# A nanobody against a mycobacterial DUF4242 protein

The target was a DUF4242 domain-containing protein from Mycolicibacterium.

Target sequence, possibly a single domain of the protein: MGDGRSATNFLAEWYLADLAEATVDDITTRIRTATEVTTAEGAPIRLVATLAVPSDEVLYGVFDAASSDAVVAACLRAGFPQQRLSCDVLTRFASGAA

The site combined a helical face running from Thr23 to Glu41, a strand and loop from Tyr15 to Leu19, and the stretch from Leu76 to Gln83, which includes the Gly79–Phe80–Pro81 loop. The binder was a 118-residue nanobody, numbered here sequentially rather than by an antibody scheme.

Starting nanobody: QVQLVETGGGLVQAGGSLRLSCATSGFISSSDVMGWYRQAPGKERELVASIFGSSIKMYADSVKGRFTISRDNAKNTISLEMNSLKPDDTAVYYCNIIPYSDLYEQNWGQGTQVTVSS

Co-folded model of the target and the binder:
Amino acid sequence: MGDGRSATNFLAEWYLADLAEATVDDITTRIRTATEVTTAEGAPIRLVATLAVPSDEVLYGVFDAASSDAVVAACLRAGFPQQRLSCDVLTRFASGAA
Amino acid sequence: QVQLVETGGGLVQAGGSLRLSCATSGFISSSDVMGWYRQAPGKERELVASIFGSSIKMYADSVKGRFTISRDNAKNTISLEMNSLKPDDTAVYYCNIIPYSDLYEQNWGQGTQVTVSS
């Protein structure tokens, strides 16, 4: 009987010219690795998902983090500082069965 | 650690152009992210442009259409072509390289001053 409700998350945006699917995987891996390093340094953060919209030239990242500072630090470490960060994000994942 | 040296800064009038260059002391792989950041007095360092792999480029909104980042693999350099400069572009410009294998510390140069007079 549980609803899958997540805590408030952070949404980062990057505006990337000529975004391609193969590159999305590489960027996602780099960001995820950066969150692991940032967590190891004492600022808990996890990359929940990336969403790429190539026609809009935008990559989104959803983070579960202790603070917006952790998100900024991880993105900077990855070499992809966010160009927009939304801090009051309500996230819901549609689940198949509970 | 990779050492980075920025060149090409200077004083220029509004509407002018400059080309910044960053020489690196080591090999640059396609998995490294290289970029230009800038810091004006009293402000935080901000991304200007970055390049990942051969063609993925990211620009700050304030410089799109005026600045171009490029990479010369044969010379282990990155460059920033800056056109239509504005007084608000005045800052110390830093290049950096963020190797995939070493995300614990970022590598920054000493910076080069760009001053745009009106």

At the outset, the binder's CDR1 met the target's Arg30, its CDR2 lay across Phe80 and the strand, and its CDR3 followed the helical face. Each variant was made from the best design so far, the working design, and compared with it. All structures and outcomes described here were computed, not measured.

## CDR2 and CDR3 around the central loop

Met58Tyr, in CDR2, made the modelled interaction weaker. The binder's methionine had nestled among the target's Trp14, Leu16, Phe80, Pro81 and Gln83, whereas the tyrosine variant could not be placed reliably. A flexible side chain probably suited this mostly nonpolar hollow better than a rigid, hydroxyl-bearing ring, at least in the starting loop. The starting design was retained.

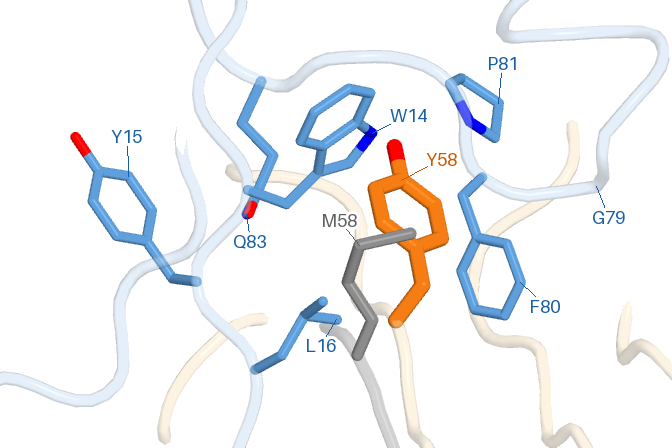
Met58Tyr near target Trp14, Leu16, Phe80, Pro81 and Gln83, with the old side chain gray, the new one orange and target residues blue. These views use one predicted model apiece and draw its polar contacts as dashes; the description keeps to bonds found in a majority of the models.

Tyr100Thr, in CDR3, scored about level with the working design and was not kept. The tyrosine had rested against the target's Thr29, while the threonine hydrogen-bonded to Arg30. The polar contact apparently made up for the lost packing and no more.

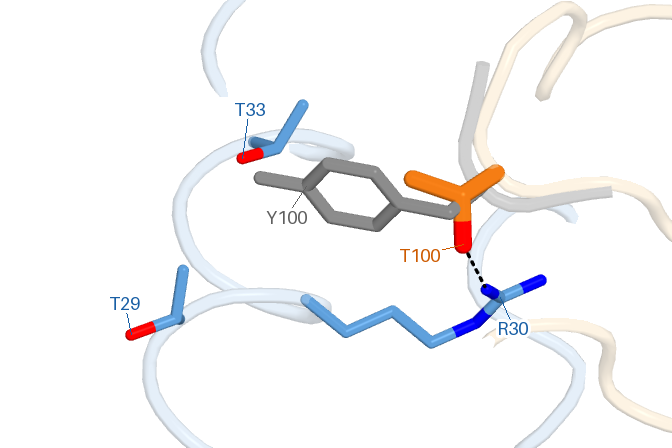
Tyr100Thr with target Thr29, Arg30 and Thr33.

With Ser50Gln, in CDR2, the modelled interface deteriorated, so serine stayed. It had only grazed the target's Gly79, and the glutamine variant found no dependable binding position. There may have been too little room beside that loop for a longer side chain.

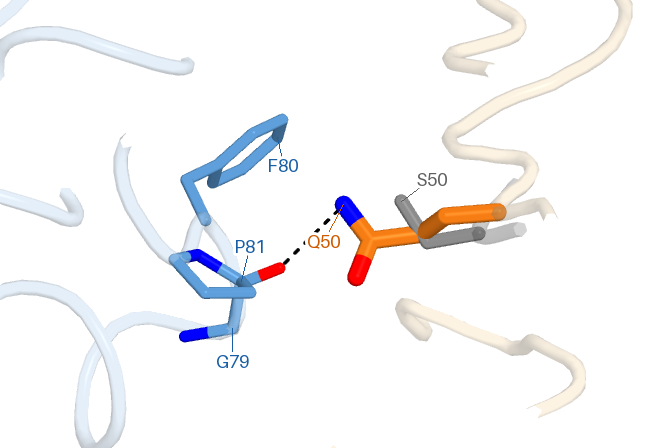
Ser50Gln beside target Gly79, Phe80 and Pro81.

Phe52Leu, also in CDR2, strengthened the modelled interaction and became the working design. The phenylalanine had touched the target's Thr23, Asp26, Ile27 and Phe80, of which leucine kept only Phe80. Its neighbours gained, however: the binder's Ser50 now hydrogen-bonded to the Gly79 backbone and met Phe80, and Ile56 reached Ile27. The smaller hydrophobic residue seems to have let the whole loop settle more closely.

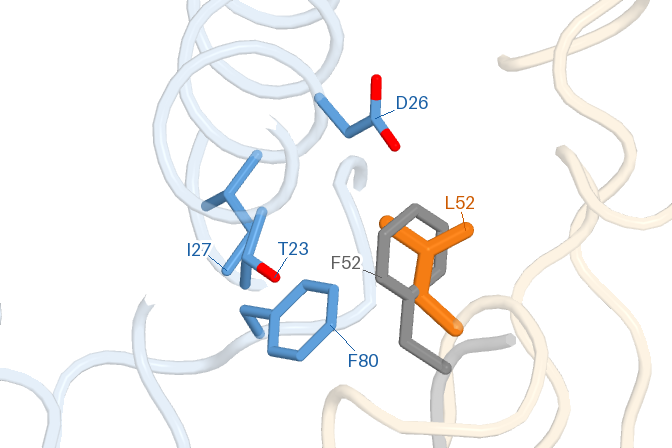
Phe52Leu among target Thr23, Asp26, Ile27 and Phe80.

## The flanks of CDR2 and CDR3

Tyr104Arg, in CDR3, left the modelled interaction essentially unchanged, and tyrosine remained. It had lain against the target's Val37 and Glu41; arginine kept only Val37. Although a positive charge near a glutamate looks attractive, no salt bridge appeared.

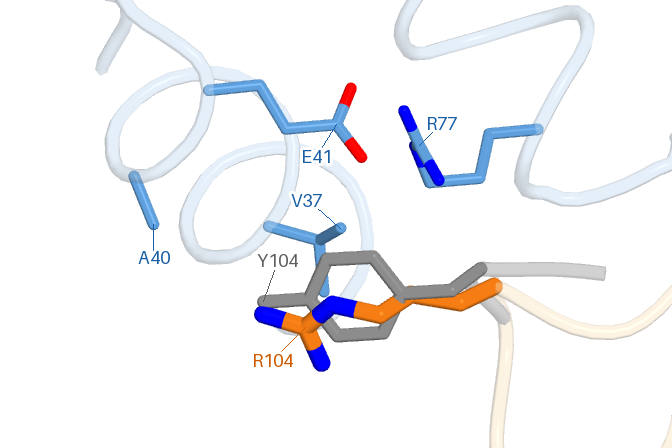
Tyr104Arg near target Val37, Ala40, Glu41 and Arg77.

Lys57Trp, in CDR2, scored below the working design and was dropped. Lysine had brushed the target's Tyr15, Leu16 and Ala17, and tryptophan merely skimmed Leu16. Elsewhere, the binder's Tyr100 gained contact with Arg30, but Ser50 lost Phe80. The large ring evidently found no pocket and may have unsettled the loop.

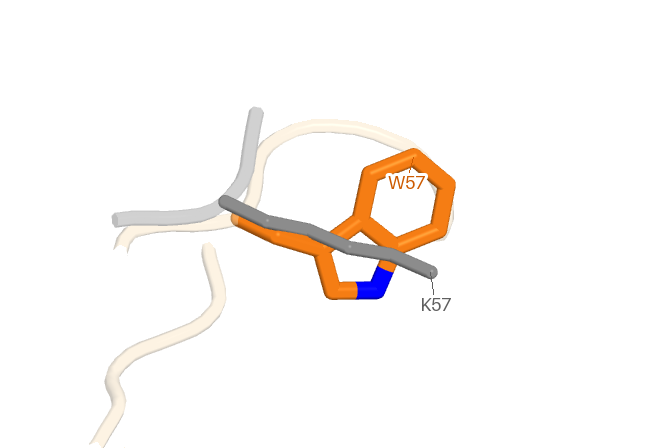
Lys57Trp, with no target residue close enough to be drawn.

Ile56Ala, next door, made no appreciable difference to the modelled interface and was not adopted. Isoleucine had leaned on the target's Thr23, Ile27 and Phe80, while alanine only just reached Thr23, and the binder's Ser50 again lost Phe80. That so much packing could go at no evident cost suggested that isoleucine was contributing little overall.

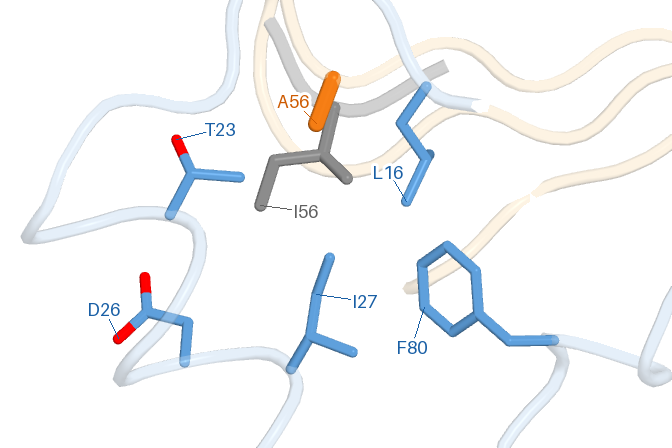
Ile56Ala with target Leu16, Thr23, Asp26, Ile27 and Phe80.

Glu105Pro, in CDR3, improved the modelled interface and joined Leu52 in the working design. Neither residue made a lasting contact with the target, so contacts did not explain the gain. Proline may have restrained the loop, or removing a negative charge may have helped against an acidic target.

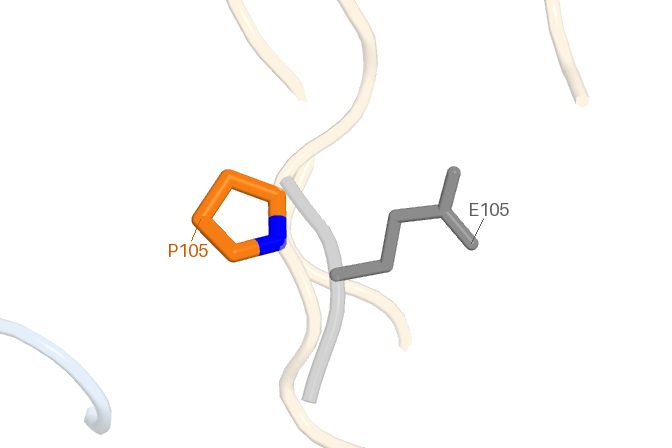
Glu105Pro, with no target residue near enough to show.

Met58Phe, back in CDR2, weakened the modelled interaction and was set aside. The ring kept methionine's contacts with the target's Phe80, Pro81 and Gln83 but gave up Trp14 and Leu16. The binder's Leu52, Ile98 and Tyr100 picked up Ile27, Gly79 and Arg30, respectively. Against that, Ser31 lost its backbone hydrogen bond to Arg30, Val33 lost Gly79 and Leu103 lost Thr33. In this setting the ring appeared to shift the binder at a net cost.

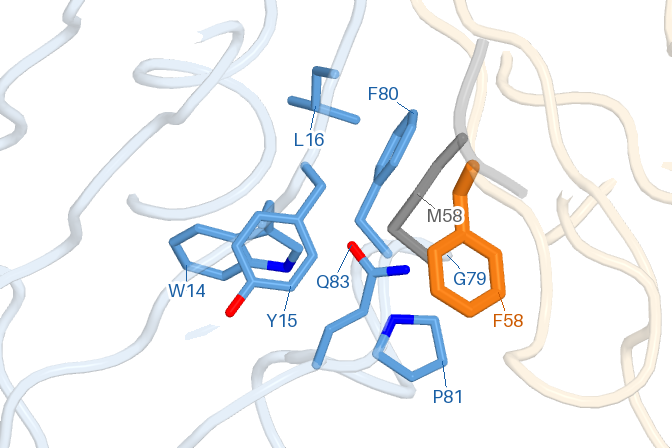
Met58Phe with target Trp14, Leu16, Phe80, Pro81 and Gln83.

Ser101Tyr, in CDR3, scored far below the working design, which kept its serine. Serine had made no persistent target contact, and tyrosine only glanced off the target's Val37. These contacts hardly accounted for so large a loss, though the bulky ring may have distorted the loop.

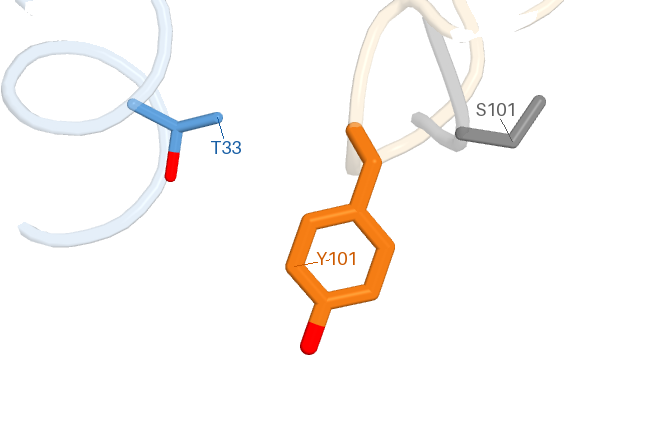
Ser101Tyr near target Thr33.

## The surface facing Phe80

Leu52Val, in CDR2, made the modelled interaction much weaker and was discarded. Leucine had sat against the target's Phe80; with valine, the model no longer settled on a trustworthy complex. Valine is shorter and branches next to the backbone, so it may have lacked the necessary reach. Together with the phenylalanine result, this suggested a preference for a medium-sized hydrophobic side chain.

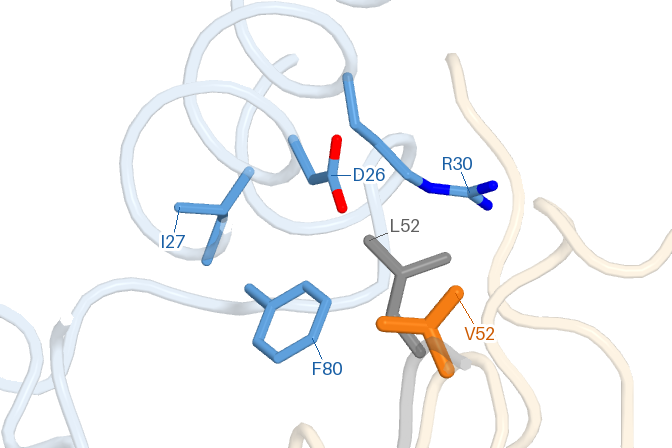
Leu52Val laid onto the earlier design's pose, with target Asp26, Ile27, Arg30 and Phe80.

After Val33Thr, in CDR1, the modelled interface deteriorated sharply, and valine was retained. It had fitted against the target's Arg30, Gly79 and Phe80, while the threonine variant had no reliable placement. The two residues are nearly the same shape, so the likely problem was a hydroxyl where a methyl group had faced nonpolar surface.

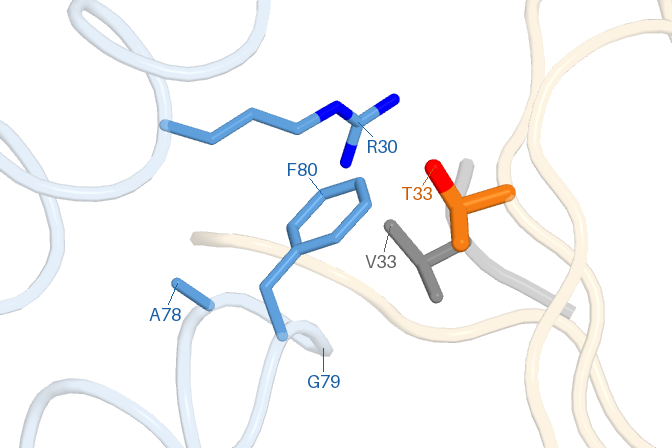
Val33Thr among target Arg30, Ala78, Gly79 and Phe80.

## CDR2 along the target's strand

Ile56Pro scored above the working design and was carried forward. Isoleucine had been touching the target's Thr23 and Phe80, whereas proline turned to Leu16 and Leu19. The binder's Lys57 now formed a backbone-to-backbone hydrogen bond with Ala17 and a salt bridge with Asp18. Leu52 gained Ile27, although Met58 lost Trp14. Since simply shrinking this residue to alanine had been neutral, proline's constrained backbone probably helped align CDR2 with the strand.

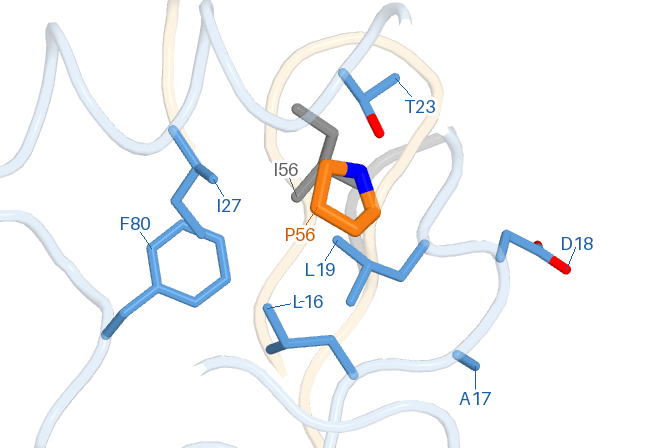
Ile56Pro with target Leu16, Ala17, Asp18, Leu19, Thr23, Ile27 and Phe80.

Met58Phe, now made beside Pro56, strengthened the modelled interaction and entered the working design. The ring again lay on the target's Phe80, Pro81 and Gln83, giving up Leu16. The binder's Pro56 gained Ile27, and Lys57 drew in against Ala17 and Asp18. Meanwhile Ser31 lost its backbone hydrogen bond to Arg30, Ile98 its packing against Arg30, and Leu103 its contact with Thr33. Only residue 56 distinguished this variant from the earlier Met58Phe, so the ring's value apparently depended on how proline had arranged the loop.

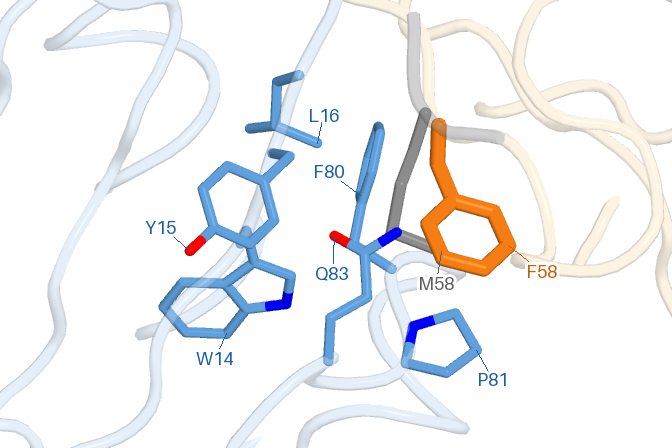
Met58Phe beside target Trp14, Leu16, Phe80, Pro81 and Gln83.

## The end of CDR2 and the tip of CDR3

Tyr59Leu, in CDR2, fell far below the working design and was not kept. The tyrosine's backbone had hydrogen-bonded to the target's Gln83, and the leucine variant gave no credible docking arrangement. Leucine could in principle make the same bond, so the ring may have mattered by supporting the nanobody's own structure.

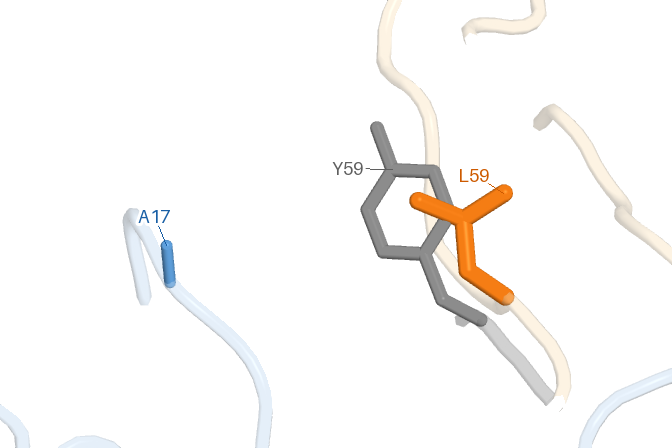
Tyr59Leu near target Ala17.

Ser101Tyr, repeated on the current working design, made the modelled interaction far weaker, and serine stayed. By now it hydrogen-bonded to the target's Glu41. Tyrosine held no stable contact, and the binder's Lys57 lost its packing against Asp18. The missing hydrogen bond may have contributed, but the change had also failed before that bond existed, which pointed to a poor fit for the ring itself.

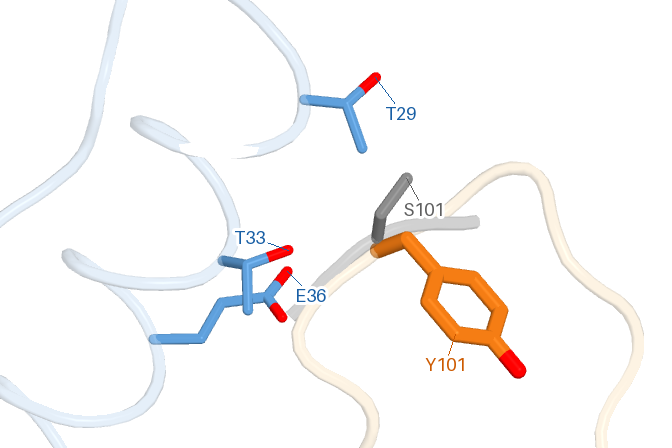
Ser101Tyr, with the old binder laid onto the new pose, near target Thr29, Thr33 and Glu36.

With Lys57His, in CDR2, the modelled interface deteriorated severely, so lysine remained. It had lain along the target's Ala17 and Asp18, bonding to the backbone of the first and pairing with the charge of the second. The histidine variant could not be positioned with confidence. Being shorter and mostly uncharged, histidine would be a poor salt-bridge partner. Tryptophan had lost even before that bridge formed, so lysine's slim, flexible shape probably counted too.

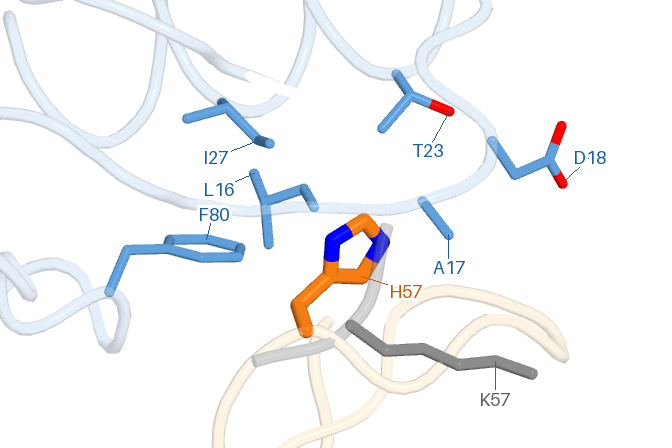
Lys57His with target Leu16, Ala17, Asp18, Thr23, Ile27 and Phe80.

Tyr59Asn greatly weakened the modelled interaction and was rejected. In place of the arrangement with a backbone hydrogen bond to the target's Gln83, no convincing complex emerged. A small polar residue evidently substituted for the ring no better than leucine had.

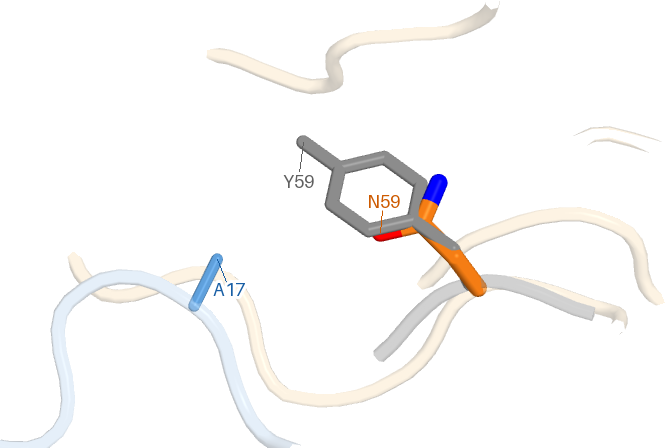
Tyr59Asn laid onto the earlier design's pose, near target Ala17.

Tyr59Glu scored far below the working design, leaving tyrosine in place. The binder's position again became uncertain, and with it the bond to the target's Gln83. Nonpolar, polar and acidic replacements had all fared badly, suggesting that the common cause was loss of the tyrosine side chain, though its contacts did not show why.

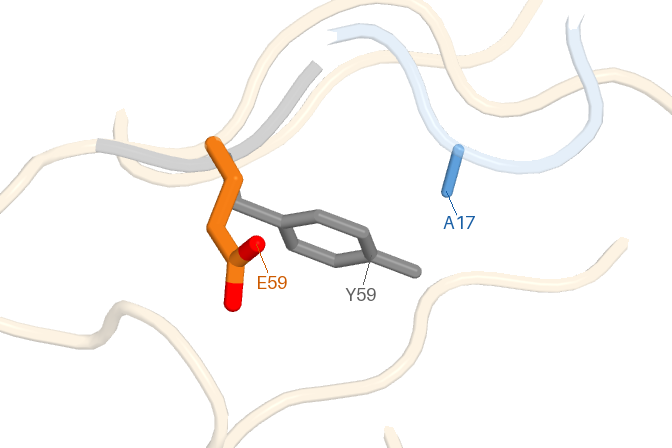
Tyr59Glu laid onto the earlier design's pose, near target Ala17.

## What the target favors

The best design carried Phe52Leu + Ile56Pro + Met58Phe + Glu105Pro. It scored far above the starting nanobody, and its interface was predicted with confidence.

Final nanobody: QVQLVETGGGLVQAGGSLRLSCATSGFISSSDVMGWYRQAPGKERELVASILGSSPKFYADSVKGRFTISRDNAKNTISLEMNSLKPDDTAVYYCNIIPYSDLYPQNWGQGTQVTVSS

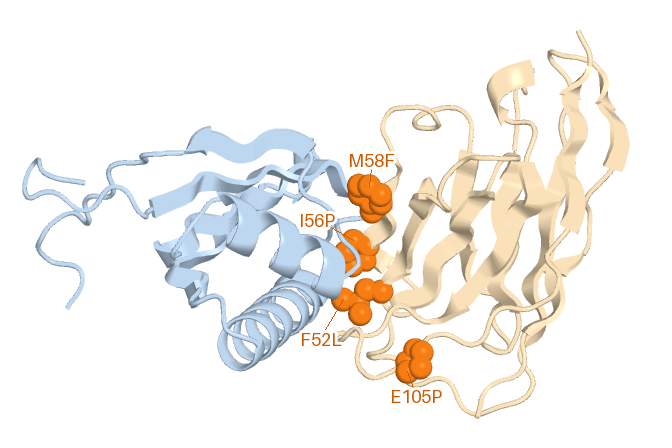
The whole final complex, with the target pale blue, the binder pale orange and side chains that differ from the start as orange spheres.

The predictions favored a nonpolar cluster around the target's Phe80 and Pro81, supplied by the binder's Val33, Leu47, Leu52 and Phe58. Position 33 did better with valine than with its polar counterpart, and position 52 with leucine than with a larger or smaller residue. Phenylalanine helped at 58 only alongside Pro56. A small serine at 50 hydrogen-bonded to the target's Gly79 backbone.

Along the strand, they favored proline at binder position 56, against the target's Leu16, Leu19 and Ile27, and a long, positive lysine at 57, engaging Ala17 and Asp18. Tyrosine was preferred at 59, where the backbone bonded to Gln83.

In CDR3, the binder's Ile98 made a backbone hydrogen bond to Arg30, Tyr100 covered the helix from Arg30 to Val37, and Ser101 bonded to Glu41. Proline was favored at 105 despite making no steady contact. Positions 100 and 104 each tolerated a substitution, though only earlier designs were tested.

The predictions argued against glutamine at 50, rings at 57, tyrosine at 101, a hydroxyl at 33 and replacing Tyr59. They also favored judging the CDR2 residues together, since a side chain that hurt beside one neighbour helped beside another.